# Side-chain swaps in a minibinder against Sm protein F

The target is eukaryotic Sm protein F: MSFVPLNPRPMLQSLINEDVLVRLKWGQTEYKGRLVSVDSYMNLQLSGTEEFIDGKSTGSLGEVLIRCNNVLWVSAYKNVEMKDVHMEES

The starting minibinder: SPKNIKPLGGVEVKRPDGSKTIIPPGFVVTKKITEKEAIKKIKKIQKKVIKDQPDLKEVKDYIINLFISQFRELKKELEN

Modelled complex:
Amino acid sequence: MSFVPLNPRPMLQSLINEDVLVRLKWGQTEYKGRLVSVDSYMNLQLSGTEEFIDGKSTGSLGEVLIRCNNVLWVSAYKNVEMKDVHMEES
Amino acid sequence: SPKNIKPLGGVEVKRPDGSKTIIPPGFVVTKKITEKEAIKKIKKIQKKVIKDQPDLKEVKDYIINLFISQFRELKKELEN
Repeated sequence: MSFVPLNPRPMLQSLINEDVLVRLKWGQTEYKGRLVSVDSYMNLQLSGTEEFIDGKSTGSLGEVLIRCNNVLWVSAYKNVEMKDVHMEES
Repeated sequence: SPKNIKPLGGVEVKRPDGSKTIIPPGFVVTKKITEKEAIKKIKKIQKKVIKDQPDLKEVKDYIINLFISQFRELKKELEN
């Protein structure tokens, strides 16, 4: 685990056009979508956005503007493929 | 104007699997906010972050101190 104590606007701008997961401060709400833009106060614009409440999809919202004061964290959702085989045994 | 409000920097956490998480400070620095108020906001936000991402618990104080350090620098800039 490494830490980069940097200006967050350039860090978020590096995620433009990537799939992100945005967690809000309230409501156990997450948005998964493509990061389209970031302004100087870290307000976020997402496209192709799906809303999740308590981990359950509640629907697609398309284009969403997320005010910076609502954001708890942003993660780049990156599928690191080792293998895609899954098995369940009963 | 830019002179009246200064956005705090965030913290980027890189994990060995290549994932990145960016934790914004959750507030901006103004001439009116006190250090006591800023520390309270920082700690409240980090408690929520750790609830969602428990592996950050072991570095909580380091992250909090990074935000406090940034706050002190930006307050100093606002006094100029």

Every structure and outcome here is a computed prediction of the interface, not a laboratory measurement.

## Mutant 1: p.Thr21Arg

This swap puts a long, positive side chain on the binder's second strand. The starting design, our first incumbent, has no reliable placement on the target, so Thr21 has no known partners.

If the binder takes on p.Thr21Arg, its predicted engagement with the target will likely be impaired. The mutant cannot be placed either. Threonine branches at its beta carbon, a shape that suits strands, and losing that branch may be the cost.

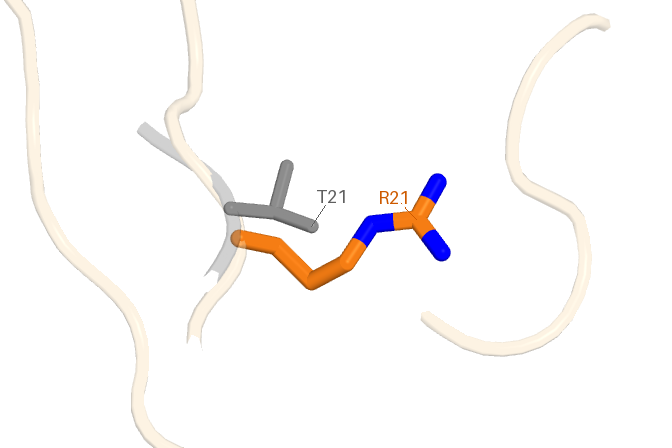
Close-up of p.Thr21Arg, with the old side chain gray, the new one orange and no target residue (blue in these views) near enough to draw. Only one of the repeated predictions is pictured each time, with dashes for its possible hydrogen bonds; the text goes by what most predictions agree on, which may be fewer bonds.

## Mutant 2: p.Ile23Leu

Binder Ile23, on the same strand and also without known partners, becomes its isomer leucine.

Under p.Ile23Leu, modelled binding is worse, and the pose stays uncertain. Size and hydrophobicity hardly change, so the missing beta branch is again a possible cause.

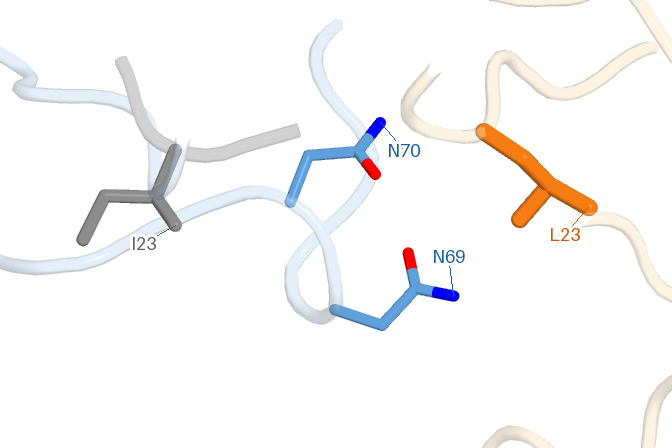
The p.Ile23Leu swap beside target Asn69 and Asn70.

## Mutant 3: p.Pro7Leu

Pro7 lies in a loop near the binder's amino terminus, with no contacts assigned.

Leucine here is predicted to disfavor binding, and no dependable interface appears. Proline's ring restricts the backbone, so the swap may loosen the loop.

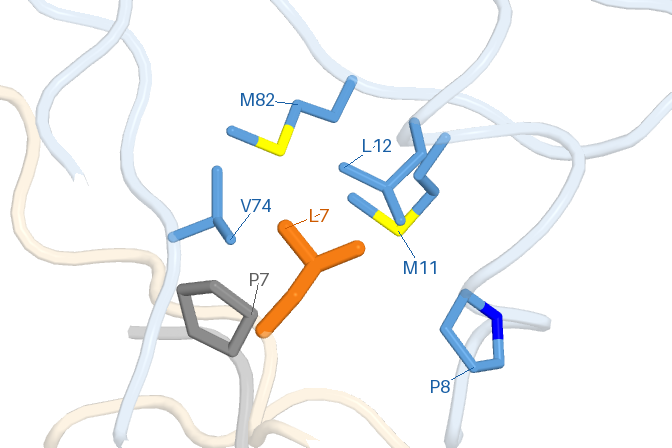
The p.Pro7Leu swap with target Pro8, Met11, Leu12, Val74 and Met82.

## Mutant 4: p.Asp17Leu

Asp17, whose partners are unknown, sits in the loop between the binder's two strands. The swap trades its charge for a hydrocarbon.

The predicted advantage goes to the incumbent, and the mutant's position remains unresolved. Aspartate often stabilizes turns by hydrogen bonding to nearby backbone, which leucine's side chain cannot do.

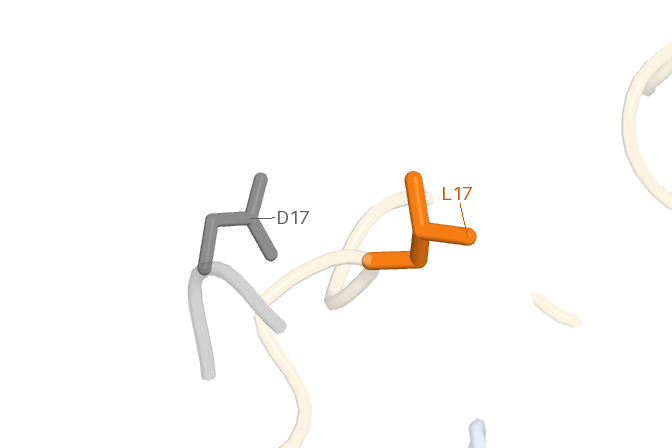
The p.Asp17Leu swap, with no target residue in drawing range.

## Mutant 5: p.Lys14Gln, p.Val28Lys, p.Lys48Gln and p.Asp52Gln

Glutamine replaces charged binder residues on the first strand (Lys14) and first helix (Lys48 and Asp52), while loop residue Val28 becomes lysine. None has an established contact.

Predicted affinity goes down. With simultaneous swaps and no trustworthy pose, the loss cannot be traced to any one of them.

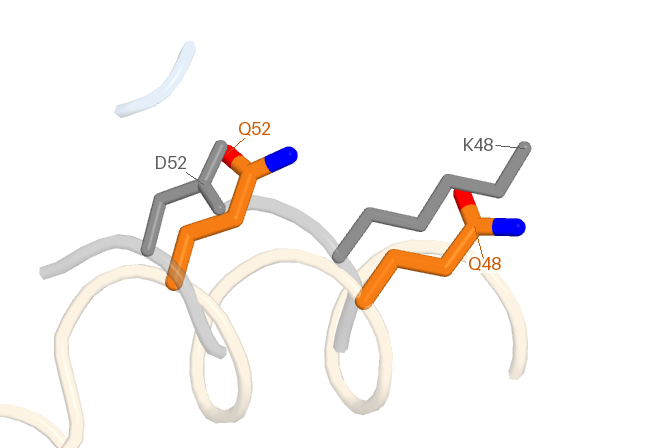
The p.Asp52Gln and p.Lys48Gln swaps, with no target residue close by.

## Mutant 6: p.Val11Leu, p.Val13Ile, p.Asp52Phe and p.Gln53Leu

Two valines on the binder's first strand grow larger, while Asp52 and the adjoining loop residue Gln53 turn hydrophobic. What they touch in the incumbent is unknown.

With these swaps in place, the binder is predicted to underperform the incumbent. The extra nonpolar surface yields no convincing pose, and the individual effects cannot be separated.

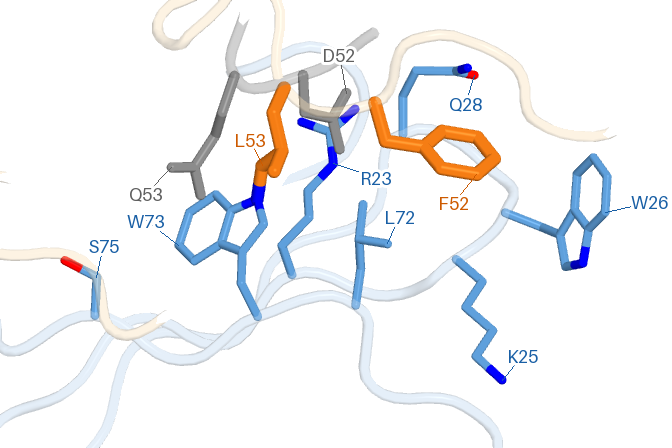
The p.Asp52Phe and p.Gln53Leu swaps among target Arg23, Lys25, Trp26, Leu72 and Trp73.

## Mutant 7: p.Val13Pro

Binder Val13, still without assigned contacts, now changes alone, to proline.

This swap is expected to impair engagement, and placement remains doubtful. Proline has no backbone amide hydrogen and fits poorly within a strand, so it may distort this segment.

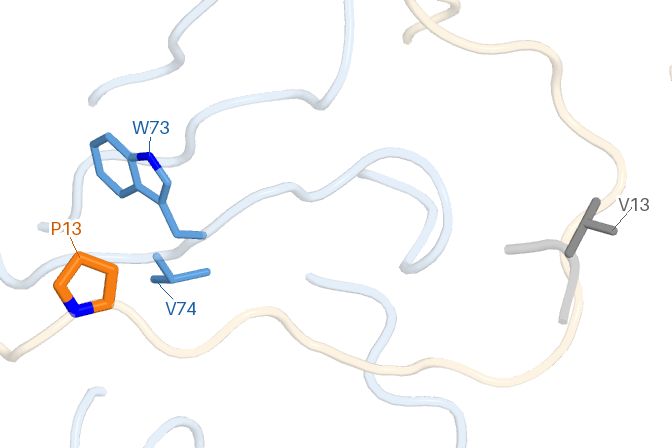
The p.Val13Pro swap near target Trp73 and Val74.

## Mutant 8: p.Tyr62Phe

Tyr62, on the binder's second helix, loses its hydroxyl and keeps its ring. It has no known partner.

Under p.Tyr62Phe, computed binding is worse. The hydroxyl may serve the fold or the interface, but without a credible pose we cannot tell which.

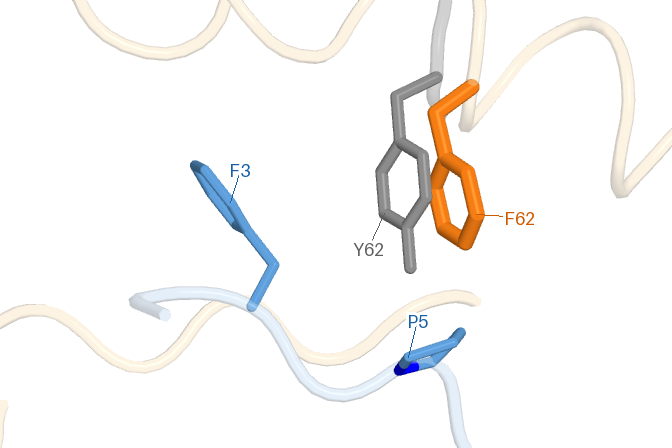
The p.Tyr62Phe swap beside target Phe3 and Pro5.

## Mutant 9: p.Gly9Tyr, p.Thr21Val, p.Gln53Asn and p.Val59Lys

The binder gains a ring at loop position 9, a nonpolar side chain at 21, a shorter amide at 53 and a charge at 59 on the second helix. The old residues have no defined contacts.

Together these swaps have a roughly neutral influence on predicted binding. The pose stays uncertain and the incumbent stands. Valine preserves the beta branch at 21 and asparagine keeps 53 polar, which may explain the tolerance, although opposing effects could also cancel.

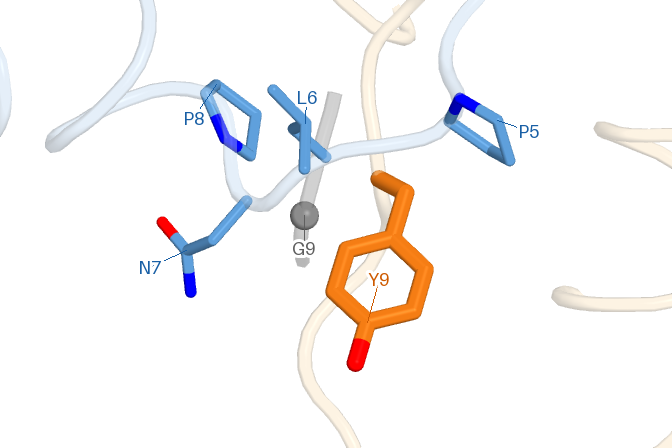
The p.Gly9Tyr swap next to target Pro5, Leu6, Asn7 and Pro8.

## Mutant 10: p.Asp52Ala

Binder Asp52, its partners still undefined, is trimmed to a methyl group.

In the predicted comparison, the incumbent has the advantage, and the mutant finds no settled position. Alanine suits helices, so the loss more plausibly reflects the missing carboxylate.

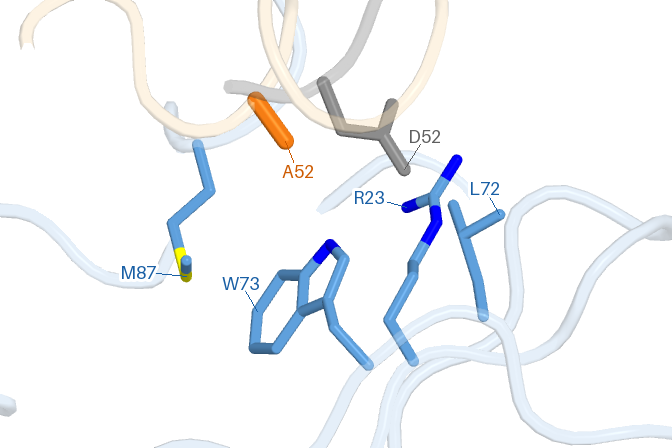
The p.Asp52Ala swap with target Arg23, Leu72, Trp73 and Met87.

## Mutant 11: p.Gln53Ser

The binder's loop residue Gln53, with no contacts to go by, becomes a smaller polar residue.

Predicted affinity is about flat, the pose is unresolved and the swap is not kept. As with asparagine, shortening seems tolerable while the side chain stays polar.

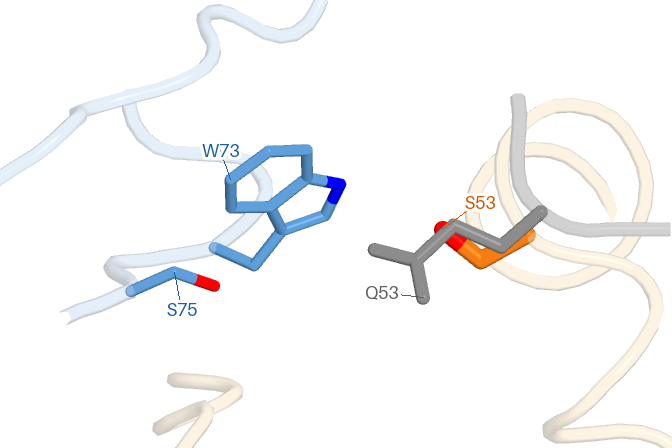
The p.Gln53Ser swap near target Trp73 and Ser75.

## Mutant 12: p.Asp52Met

Flexible, nonpolar methionine replaces binder Asp52, for which the incumbent still shows no dependable contact.

With p.Asp52Met in place, the binder is expected to underperform the incumbent, and it cannot be placed reliably. Every mutant so far that removes this aspartate fares worse, suggesting that its charge matters.

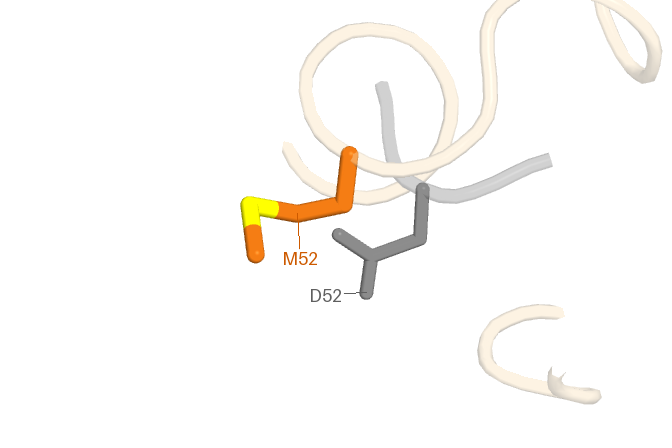
The p.Asp52Met swap, with no target residue near enough to show.

## Mutant 13: p.Lys14Gln, p.Lys20Asn, p.Pro24Tyr and p.Ile45Phe

A lysine on each binder strand becomes a neutral amide, and aromatic rings replace Pro24 on the second strand and Ile45 on the first helix. None of the old residues has a known partner.

On taking these swaps, the binder shows greatly enhanced predicted engagement. This mutant becomes the incumbent.

A defined interface now appears. Binder Gln14 forms a backbone-to-backbone hydrogen bond with target Ser2, as does Asn20 with target Ala76 and Tyr24 with target Leu72. Tyr24 also hydrogen bonds to the backbone of target Met42 and nestles against Met42, Cys68, Val71 and Val74. Binder Phe45 rests on target Lys25 and Leu72.

Replacing proline frees a backbone amide for strand pairing, and tyrosine's ring suits a largely hydrophobic patch. That is an attractive explanation, but no swap is tested alone, and p.Lys14Gln also occurs in the weaker-ranked mutant 5.

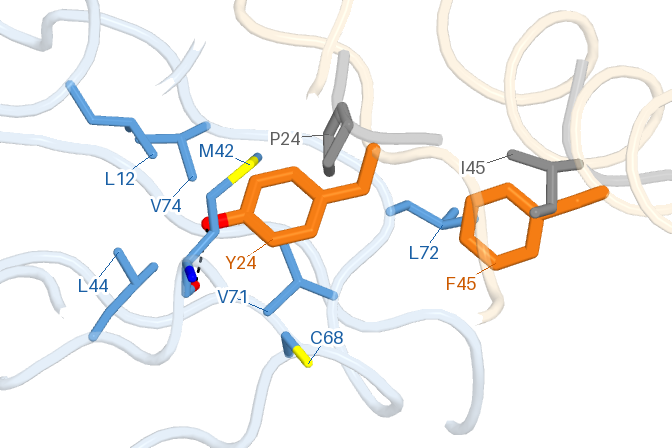
The p.Pro24Tyr and p.Ile45Phe swaps, with target residues including Met42, Cys68, Val71, Leu72 and Val74.

## Mutant 14: p.Leu74Ile

Binder Leu74, on the second helix, makes no consistent contact with the target. It becomes isoleucine.

Under p.Leu74Ile, modelled binding is better, and the swap joins the incumbent. Ile74 has no lasting target contact either, so the interface does not explain the gain. Altered packing within the binder is one possibility.

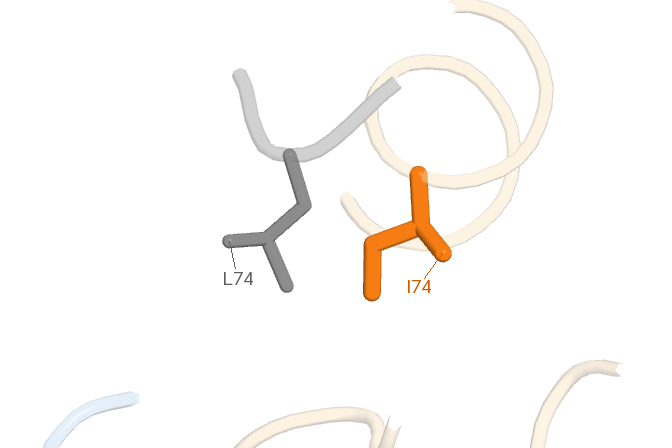
The p.Leu74Ile swap, with no target residue within drawing distance.

## Mutant 15: p.Glu12Asp

On the binder's first strand, Glu12 pairs its backbone with target Val4 and leans on Val4 and Met11. Aspartate keeps the charge and is one methylene shorter.

The swap is predicted to favor binding and is carried forward. Asp12 pairs with target Leu6 instead and touches Leu6, Pro8 and Met11. Binder Gln14 now pairs with target Val4 and touches Leu6, while binder Val11 meets target Pro5. Binder Asp55 and Leu56 lose target Met1, and binder Tyr62 loses target Phe3.

The strand pairing seems to have slipped by two residues. The gain may come from this new register more than from aspartate's own contacts.

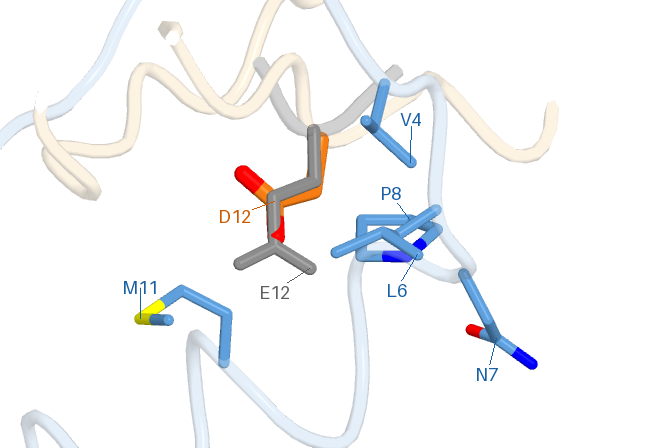
The p.Glu12Asp swap alongside target Val4, Leu6, Asn7, Pro8 and Met11.

## Mutant 16: p.Gln53Leu

In the incumbent, binder Gln53 lies against target Trp73. Leucine replaces its amide with a nonpolar branch.

The predicted comparison gives the incumbent a large advantage. Leu53 still touches Trp73. Binder Asn20 gains hydrogen bonds through its backbone to target Ser75 and Ala76, and binder Asp52 reaches target Leu72. However, binder Gln14, Pro16 and Tyr24 lose their packing against target Leu6, Ser2 and Leu72, respectively.

Leucine beside tryptophan looks reasonable, yet it may shift how the whole binder sits. Both mutants with leucine here fare worse, while those with asparagine or serine hold level in the earlier background, suggesting a preference for polarity.

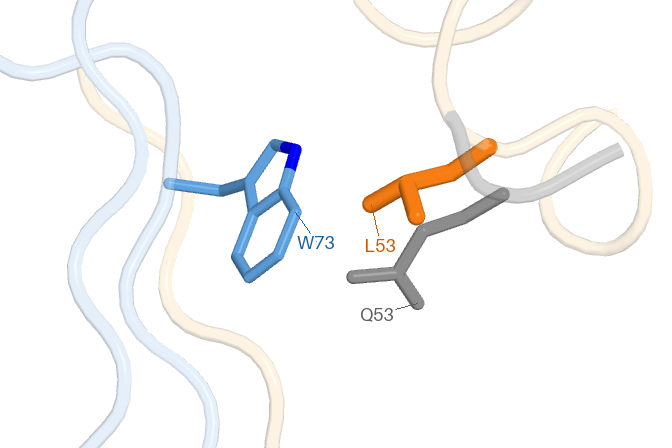
The p.Gln53Leu swap against target Trp73.

## The resulting design

Mutant 15 is the best overall, with a confidently modelled interface and far better predicted binding than the start. It carries p.Glu12Asp, p.Lys14Gln, p.Lys20Asn, p.Pro24Tyr, p.Ile45Phe and p.Leu74Ile.

Its sequence: SPKNIKPLGGVDVQRPDGSNTIIYPGFVVTKKITEKEAIKKIKKFQKKVIKDQPDLKEVKDYIINLFISQFREIKKELEN

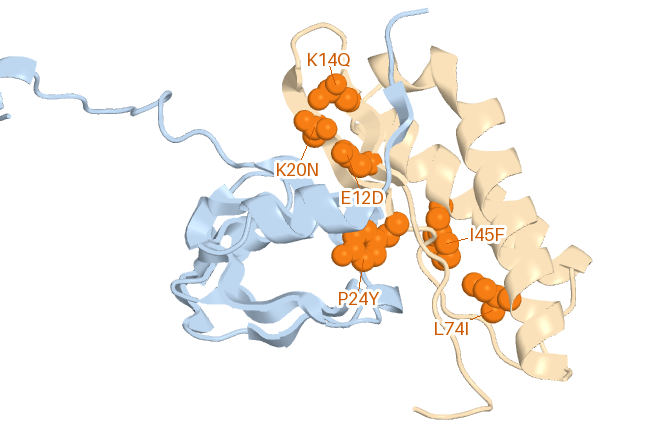
The final complex, with the target pale blue, the binder pale orange and side chains that differ from the start as orange spheres.

## What this target wants from a binder

The predictions favor strand pairing along two stretches of the target. Binder Asp12 and Gln14 pair with target Leu6 and Val4, while binder Ile22 and Tyr24 pair with target Val74 and Leu72. These positions need available backbone groups, and short Asp is preferred to Glu at 12.

They also favor aromatic and aliphatic side chains over the target's nonpolar surfaces. Binder Tyr24 covers the patch around target Met42 and Val71, with a hydroxyl available for hydrogen bonding. Binder Phe45 and Val49 flank target Leu72, and binder Val13, Leu56 and Val59 surround target Phe3. Binder Pro7 and Tyr62 meet target Tyr41 and Pro5, respectively.

Near target Trp73, the models prefer polar residues. Binder Asp52 forms a salt bridge with target Arg23 and a hydrogen bond to Trp73, which may explain why its replacements fare poorly. Binder position 53 appears best kept polar too.

The predictions argue against proline at binder position 13, removing the charge at 52 and leucine at 7, 17 or 53. They also discourage losing the beta branch at 21 or 23, or the hydroxyl at 62. Apart from leucine at 53, these cautions rest on designs without a reliable pose and are correspondingly tentative.